Binder design against an antibiotic biosynthesis monooxygenase family protein

This site on an antibiotic biosynthesis monooxygenase family protein poses a mixed chemical problem. A binder must cover alanines and a methionine on a helix while accommodating nearby charges and the polar backbone of a loop and strand. All structures and binding effects here come from computational prediction, not laboratory measurement.

Target sequence: MTKAAEIVTFRLKPEATPDAFRAAMDTMQPFVDRHGGVISRTLSCDDTGLWTDHILWESLEAAQSLAAQFMEAPETQAARDLIDGPTVEMRHAMVHMQKG

Starting 83-residue minibinder: QSELERIINKLLNGPQFKSKEELIEFVKKLKKVVEKEKEEGSKEEFVKRLIEIIKEPGKLQNPFALKLLAENADEVIEELKSQ

Predicted structure:
Amino acid sequence: MTKAAEIVTFRLKPEATPDAFRAAMDTMQPFVDRHGGVISRTLSCDDTGLWTDHILWESLEAAQSLAAQFMEAPETQAARDLIDGPTVEMRHAMVHMQKG
Amino acid sequence: QSELERIINKLLNGPQFKSKEELIEFVKKLKKVVEKEKEEGSKEEFVKRLIEIIKEPGKLQNPFALKLLAENADEVIEELKSQ
Repeated sequence: MTKAAEIVTFRLKPEATPDAFRAAMDTMQPFVDRHGGVISRTLSCDDTGLWTDHILWESLEAAQSLAAQFMEAPETQAARDLIDGPTVEMRHAMVHMQKG
Repeated sequence: QSELERIINKLLNGPQFKSKEELIEFVKKLKKVVEKEKEEGSKEEFVKRLIEIIKEPGKLQNPFALKLLAENADEVIEELKSQ
């Protein structure tokens, strides 16, 4: 199967803290597990406060399916409330090489 | 200054849409998908229709923007037409 990468960058709202955001991301985990298709996920933040959520998916279709359901799932609400939505940039790309 | 205004400005100044008319037509598609979900009550069909929108090359794949445009579709269309 052709794997896909999903790369999302965003900033948090001014009132959000990294601890609160990490807790919100944990809260959505049952939704992500139920949906399936995630191979690996890395959440990072640089020294300017720009977050990156890098997800390796089993297929592009799985990534697109979760994206279509994300805004309506109750489990994602806490994270959605902390993200500064207009700063979100998301892209999908087919995987050509994976090592490690 | 609102999130909706920030998203509209980003889309009009970005590469995803060639014109405000193209953005208007995209928002109309979103409005129809939401209206069909309300009529049918089928989350499965809603997801299928939304995936087809997300798959369009060079178009918006940001769920936050999709939700805001969909929730405010009439206002967005009216604002863009009045410019």

Initially, the binder's first helix rests on target P86, with binder R6 and K10 forming salt bridges to target D84 and E89. Its third helix lies along target residues Q64 to Q69. Binder N62 hydrogen-bonds to the backbone of target V88, and binder P63, F64 and K67 gather around target M71. Each variant mutates the template, the best binder so far, and is judged against it.

1. Variant E3P/Q61N brings a gain in predicted affinity. In the first helix, proline keeps contact with target P86, giving up a salt bridge to target K13 but removing a negative charge near target D84. In the loop, asparagine hydrogen-bonds to the backbone of target M90, a residue glutamine only grazed. Either mutation could be responsible, and both enter the template.

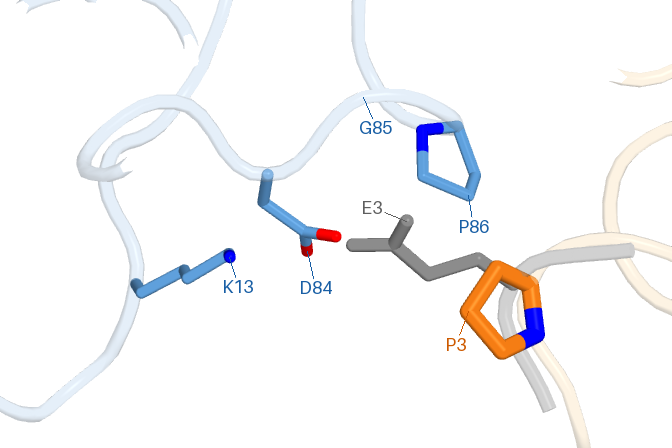
E3P beside target K13, D84 and P86, with the old side chain gray, the new one orange and target residues blue. Here and below, any dashes link polar atoms that lie close in one sampled model; the text follows the consensus of the predictions, so the two can differ.

2. Modeling suggests that, upon K55R/K67R, the binder loses affinity. Binder R55 adds a hydrogen bond to target Q64. In the fourth helix, binder R67 still touches target M71 but loses the salt bridge to target E72 and lies near target R80, an electrostatic cost that may outweigh the new bond.

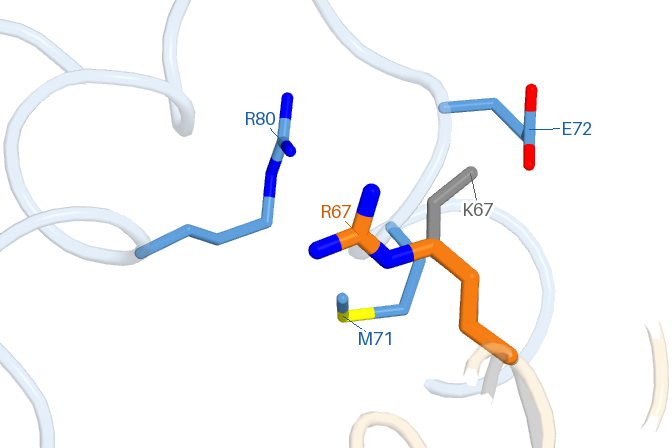
K67R with target M71, E72 and R80.

3. For V47Y/P63F, the predicted strength of binding shrinks sharply. Tyrosine in the third helix adds a hydrogen bond to target E72. Phenylalanine trades proline's contact with target M90 for target A68, while binder I54 loses target A67 and A68. The larger ring at position 63 may be displacing neighboring packing.

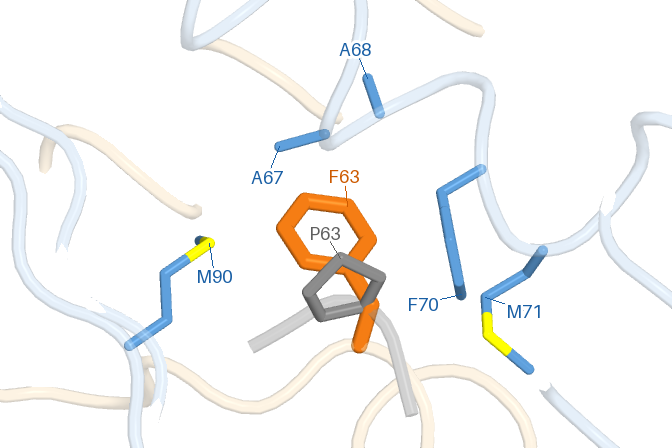
P63F with target A67, A68, M71 and M90.

4. Variant R6A/N62Y/K67S brings a large loss of predicted affinity. It replaces the side chains that bond to target D84, the V88 backbone and E72. No reliable bound arrangement emerges, so the new contacts are unknown, but removing these polar anchors together is a plausible cause.

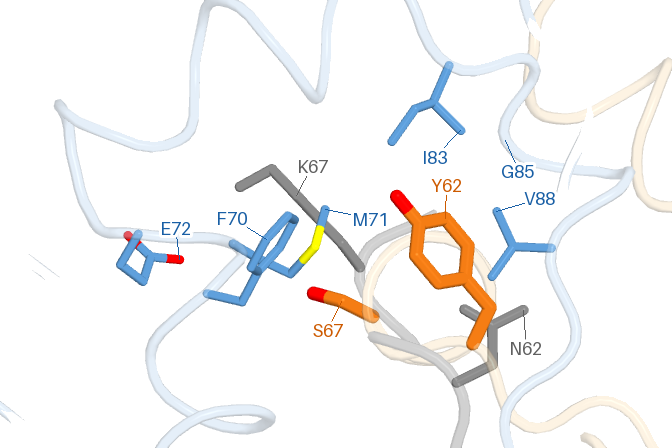
N62Y/K67S with target M71, E72 and V88.

5. Upon K55F/N61L/N62D, the modeled binder loses much of its affinity. Phenylalanine still rests on target Q64, but the loop's hydrogen bonds to the target backbone at M90 and V88 disappear. Neither leucine nor charged aspartate has asparagine's side-chain donor, which may explain this. Binder K10 also loses its bonds to target P86 and E89.

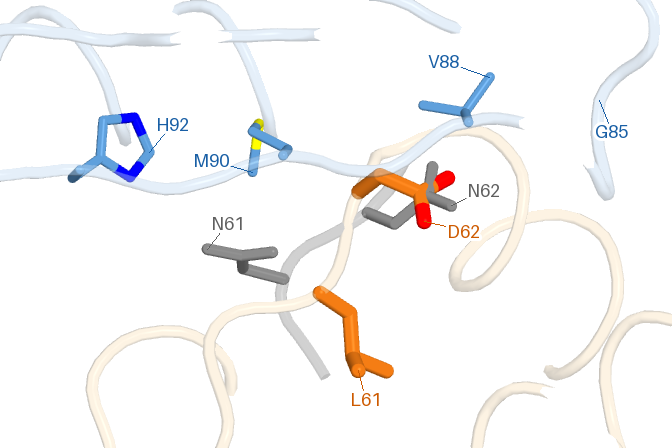
N61L/N62D with target V88 and M90.

6. For R6Y/N61F/K67P, computed binding weakens greatly. Phenylalanine still meets target M90 and bonds to it backbone to backbone, but the salt bridges to target D84 and E72 are gone. Their loss probably matters, and proline may also strain the binder's fourth helix.

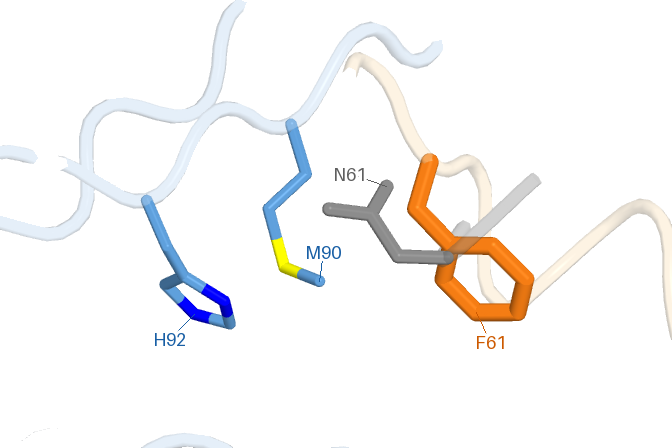
N61F with target M90 and H92.

7. Variant K10I/K55Q lowers predicted affinity. Isoleucine touches target P86 but cannot reproduce lysine's salt bridge to target E89 or its hydrogen bonds to the target backbone at P86 and V88. Glutamine only brushes target Q64. Backbone bonds gained elsewhere apparently do not compensate.

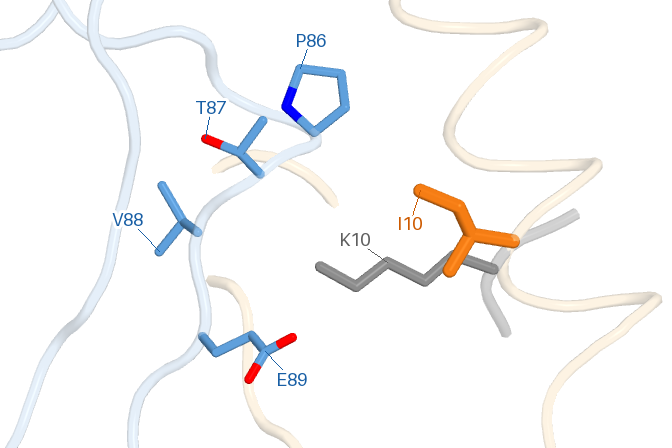
K10I with target P86, V88 and E89.

8. Modeling suggests that, upon V47F/L50W/I51L, the binder gains affinity. Along the third helix, phenylalanine reaches target E72 as well as Q69, tryptophan takes over the contact with target A68, and leucine keeps target Q64 and A68 while releasing S65. Broader side chains may cover the target helix more fully. All three mutations enter the template.

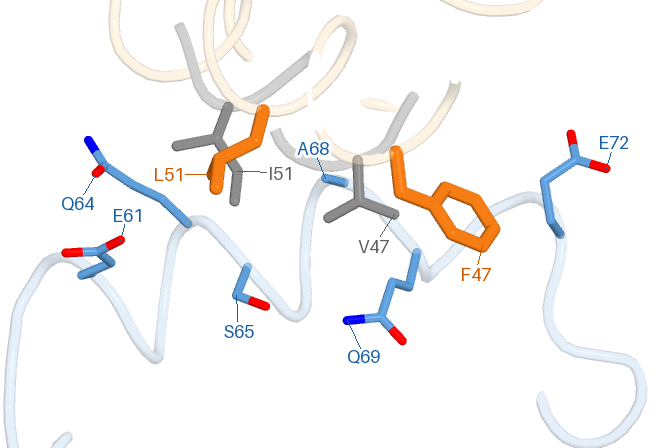
V47F/I51L with target Q64, S65, A68, Q69 and E72.

9. For E5S/F47V/W50L, the expected strength of binding shrinks. Valine no longer reaches target E72, and leucine offers target A68 a smaller surface. Binder position 5 makes no lasting contact in either form, so this reversal suggests that one or both aromatic rings help, although serine could also destabilize the first helix.

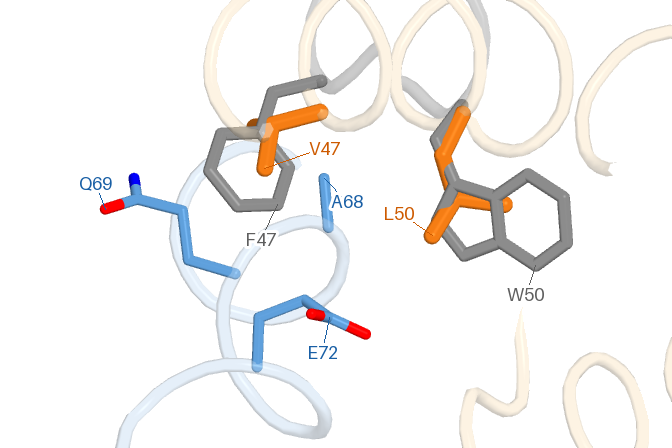
F47V/W50L with target A68, Q69 and E72.

10. Variant N62L/P63F causes a steep fall in predicted affinity, and the binder cannot be placed with confidence. Leucine lacks the amide that bonds to the backbone of target V88. Phenylalanine may be too bulky for proline's place among target A67, M71 and M90.

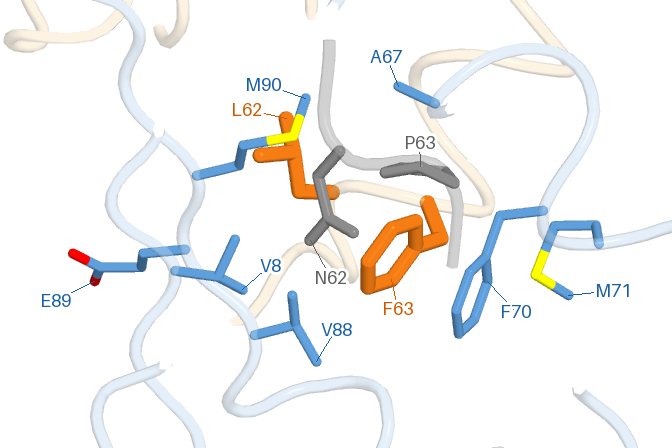
N62L/P63F with target A67, M71, V88 and M90.

11. Upon L51A/P63N/F64L, modeling indicates a large loss of affinity and yields no dependable complex. In the template, binder F64 nestles among target F70, M71, R80, I83, G85 and V88. Shrinking it, making its proline neighbor polar and trimming binder L51 probably removes much of the nonpolar packing, though the effects cannot be separated.

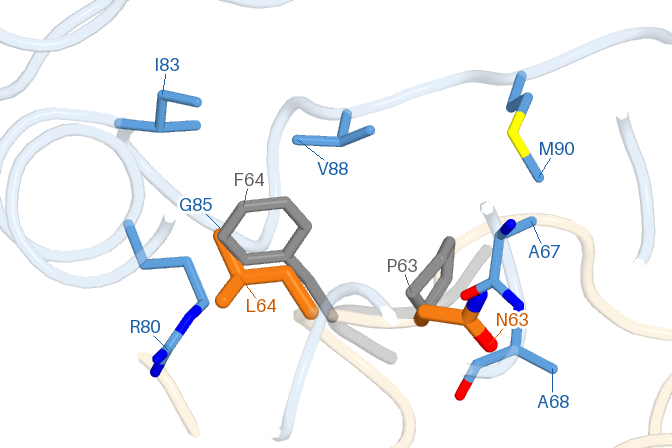
P63N/F64L with target A67, R80, I83, V88 and M90.

12. For L51F/I54R/P63Y, predicted binding weakens severely, leaving the bound geometry uncertain. All three mutations enlarge residues that lie against target A67 or A68, and arginine brings charge to that nonpolar patch. Crowding and charge burial are both plausible causes.

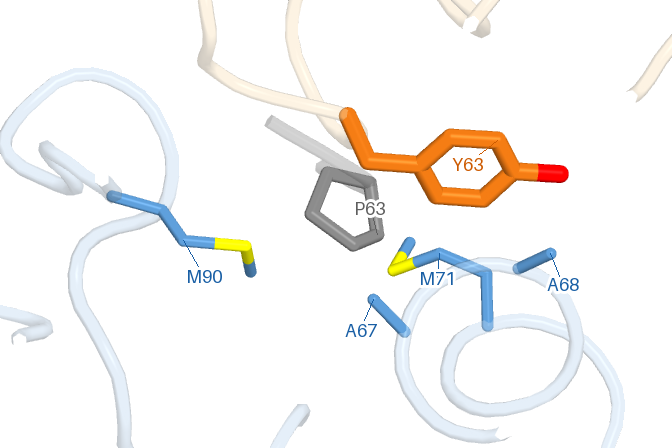
P63Y with target A67, A68, M71 and M90.

13. Variant K10Q/N61H/P63Y shows a large drop in predicted affinity, with no trustworthy placement on the target. Glutamine removes the charge paired with target E89, while histidine and tyrosine put rings at positions that touch target M90. Lost pairing and added bulk may both contribute.

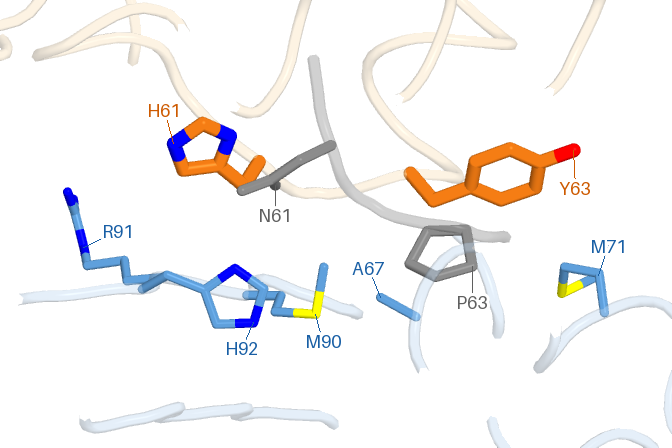
N61H/P63Y with target A67, M71, M90 and H92.

14. Modeling suggests that, upon K10A/L51P/E56F, the binder loses affinity heavily and has no well-defined bound position. Alanine cannot pair with target E89, and proline may disrupt the third helix where leucine met target Q64 and A68. Binder E56, in the loop, has no persistent target contact to lose.

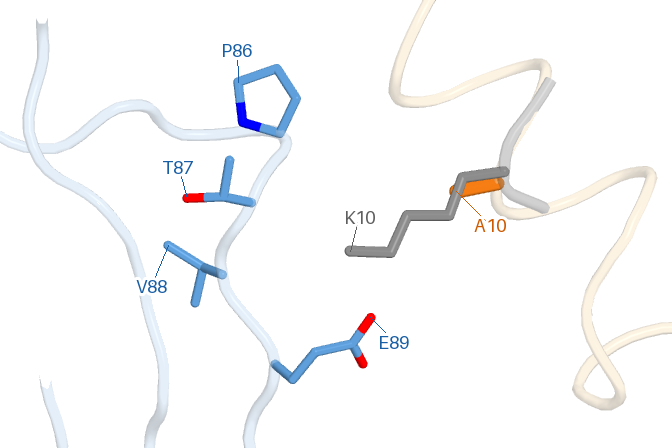
K10A, with the variant laid onto the template's pose, beside target P86, V88 and E89.

15. For K10A/K55H, the computed strength of binding shrinks. Histidine preserves contact with target Q64, whereas alanine loses all of lysine's bonds to target P86, V88 and E89. As with K10I/K55Q, the missing lysine at position 10 is a likely cause, although some third-helix packing also slips.

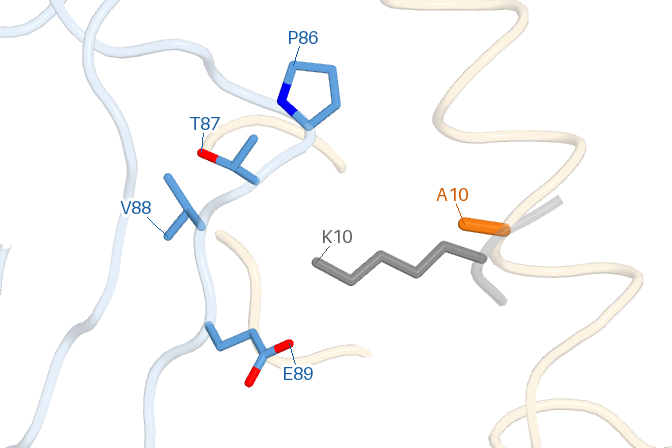
K10A with target P86, V88 and E89.

16. Variant L51Y/I54L leaves predicted affinity about level. Tyrosine keeps target Q64 and trades A68 for S65, while leucine holds target A67 and A68 but releases Q64. This stretch seems to tolerate substitution when the alanines stay covered. The template is unchanged.

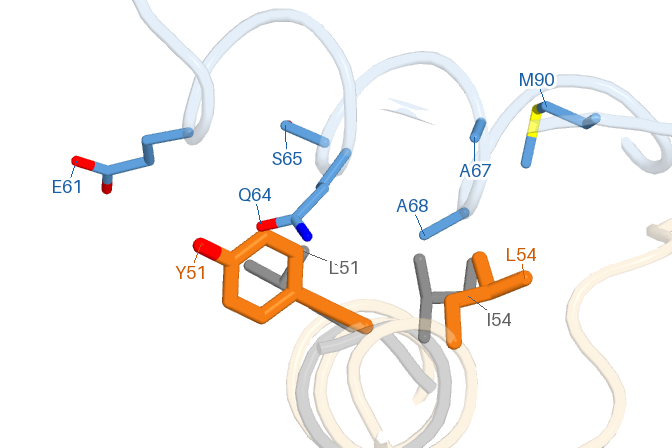
L51Y/I54L with target Q64, S65, A67 and A68.

17. Upon K10M/F47S/L51V, the modeled binder loses affinity. Methionine touches target P86 without lysine's polar bonds, serine only skims target A68 and Q69, and valine keeps target Q64 but not A68. Both thinner helix coverage and the lost salt bridge could contribute.

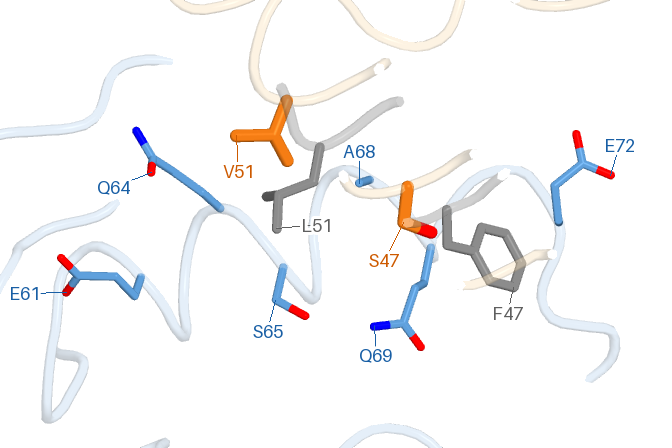
F47S/L51V with target Q64, A68, Q69 and E72.

18. For R6K/N61R, predicted binding weakens. Lysine stays against target P86 but, despite its charge, loses the salt bridge to target D84, suggesting that arginine's reach or geometry matters there. The new arginine in the loop scarcely contacts target M90, which may add to the loss.

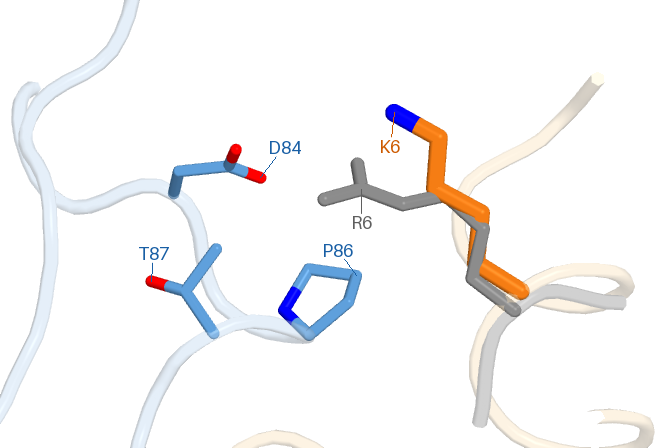
R6K with target D84 and P86.

19. Variant R6Y/P63F gives a large loss of predicted affinity and no convincing bound structure. Tyrosine cannot form the salt bridge to target D84, and phenylalanine again replaces the compact proline beside target A67, M71 and M90. Crowding there would fit the earlier aromatic substitutions.

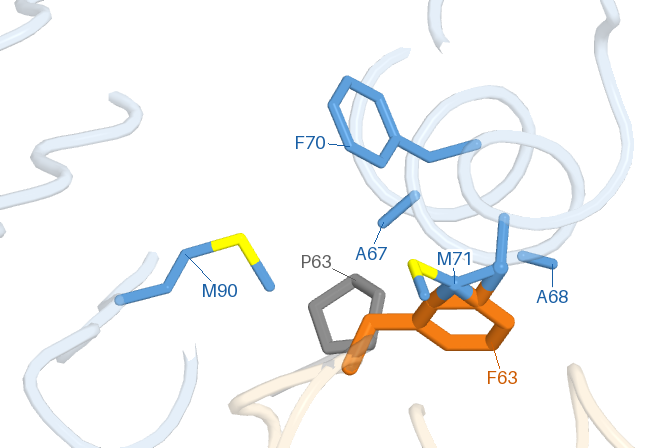
P63F with target A67, F70, M71 and M90.

The best design is variant 8, which carries E3P/V47F/L50W/I51L/Q61N. It is predicted to bind far better than the starting binder, and its interface is modeled with confidence.

Final sequence: QSPLERIINKLLNGPQFKSKEELIEFVKKLKKVVEKEKEEGSKEEFFKRWLEIIKEPGKLNNPFALKLLAENADEVIEELKSQ

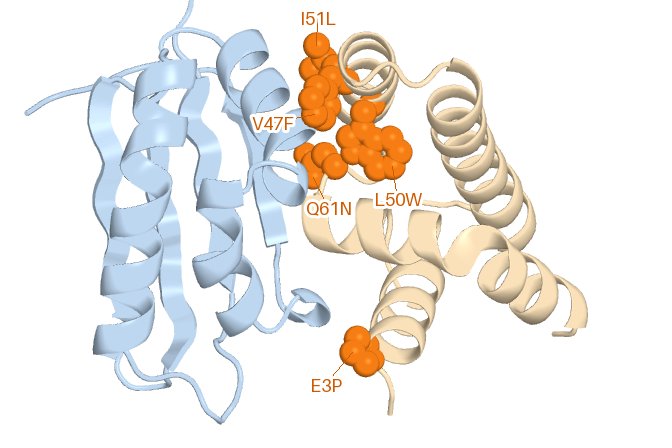
The whole final complex, with the target pale blue, the binder pale orange and side chains that differ from the start shown as orange spheres.

The predictions favor a binder centered on N62, P63 and F64: an amide to bond with the backbone of target V88, a compact residue against target A67, M71 and M90, and an aromatic ring beside target F70 and I83. Every variant altering this segment fares far worse, although each carries several mutations. Around it, they favor basic side chains, with binder R6, K10 and K67 paired to target D84, E89 and E72, respectively.

Along the target helix, the predictions favor broad hydrophobic coverage from binder F47 and W50, with some latitude among sizable, largely nonpolar residues at positions 51 and 54. Binder P3 and N61 are favored as a pair, removing an acid near target D84 and improving contact with target M90. The changes to avoid in the binder appear to be aromatic bulk at position 63, loss of the amide at 62, replacement of the three paired basic residues, small side chains at 47, and proline at 51 or 67.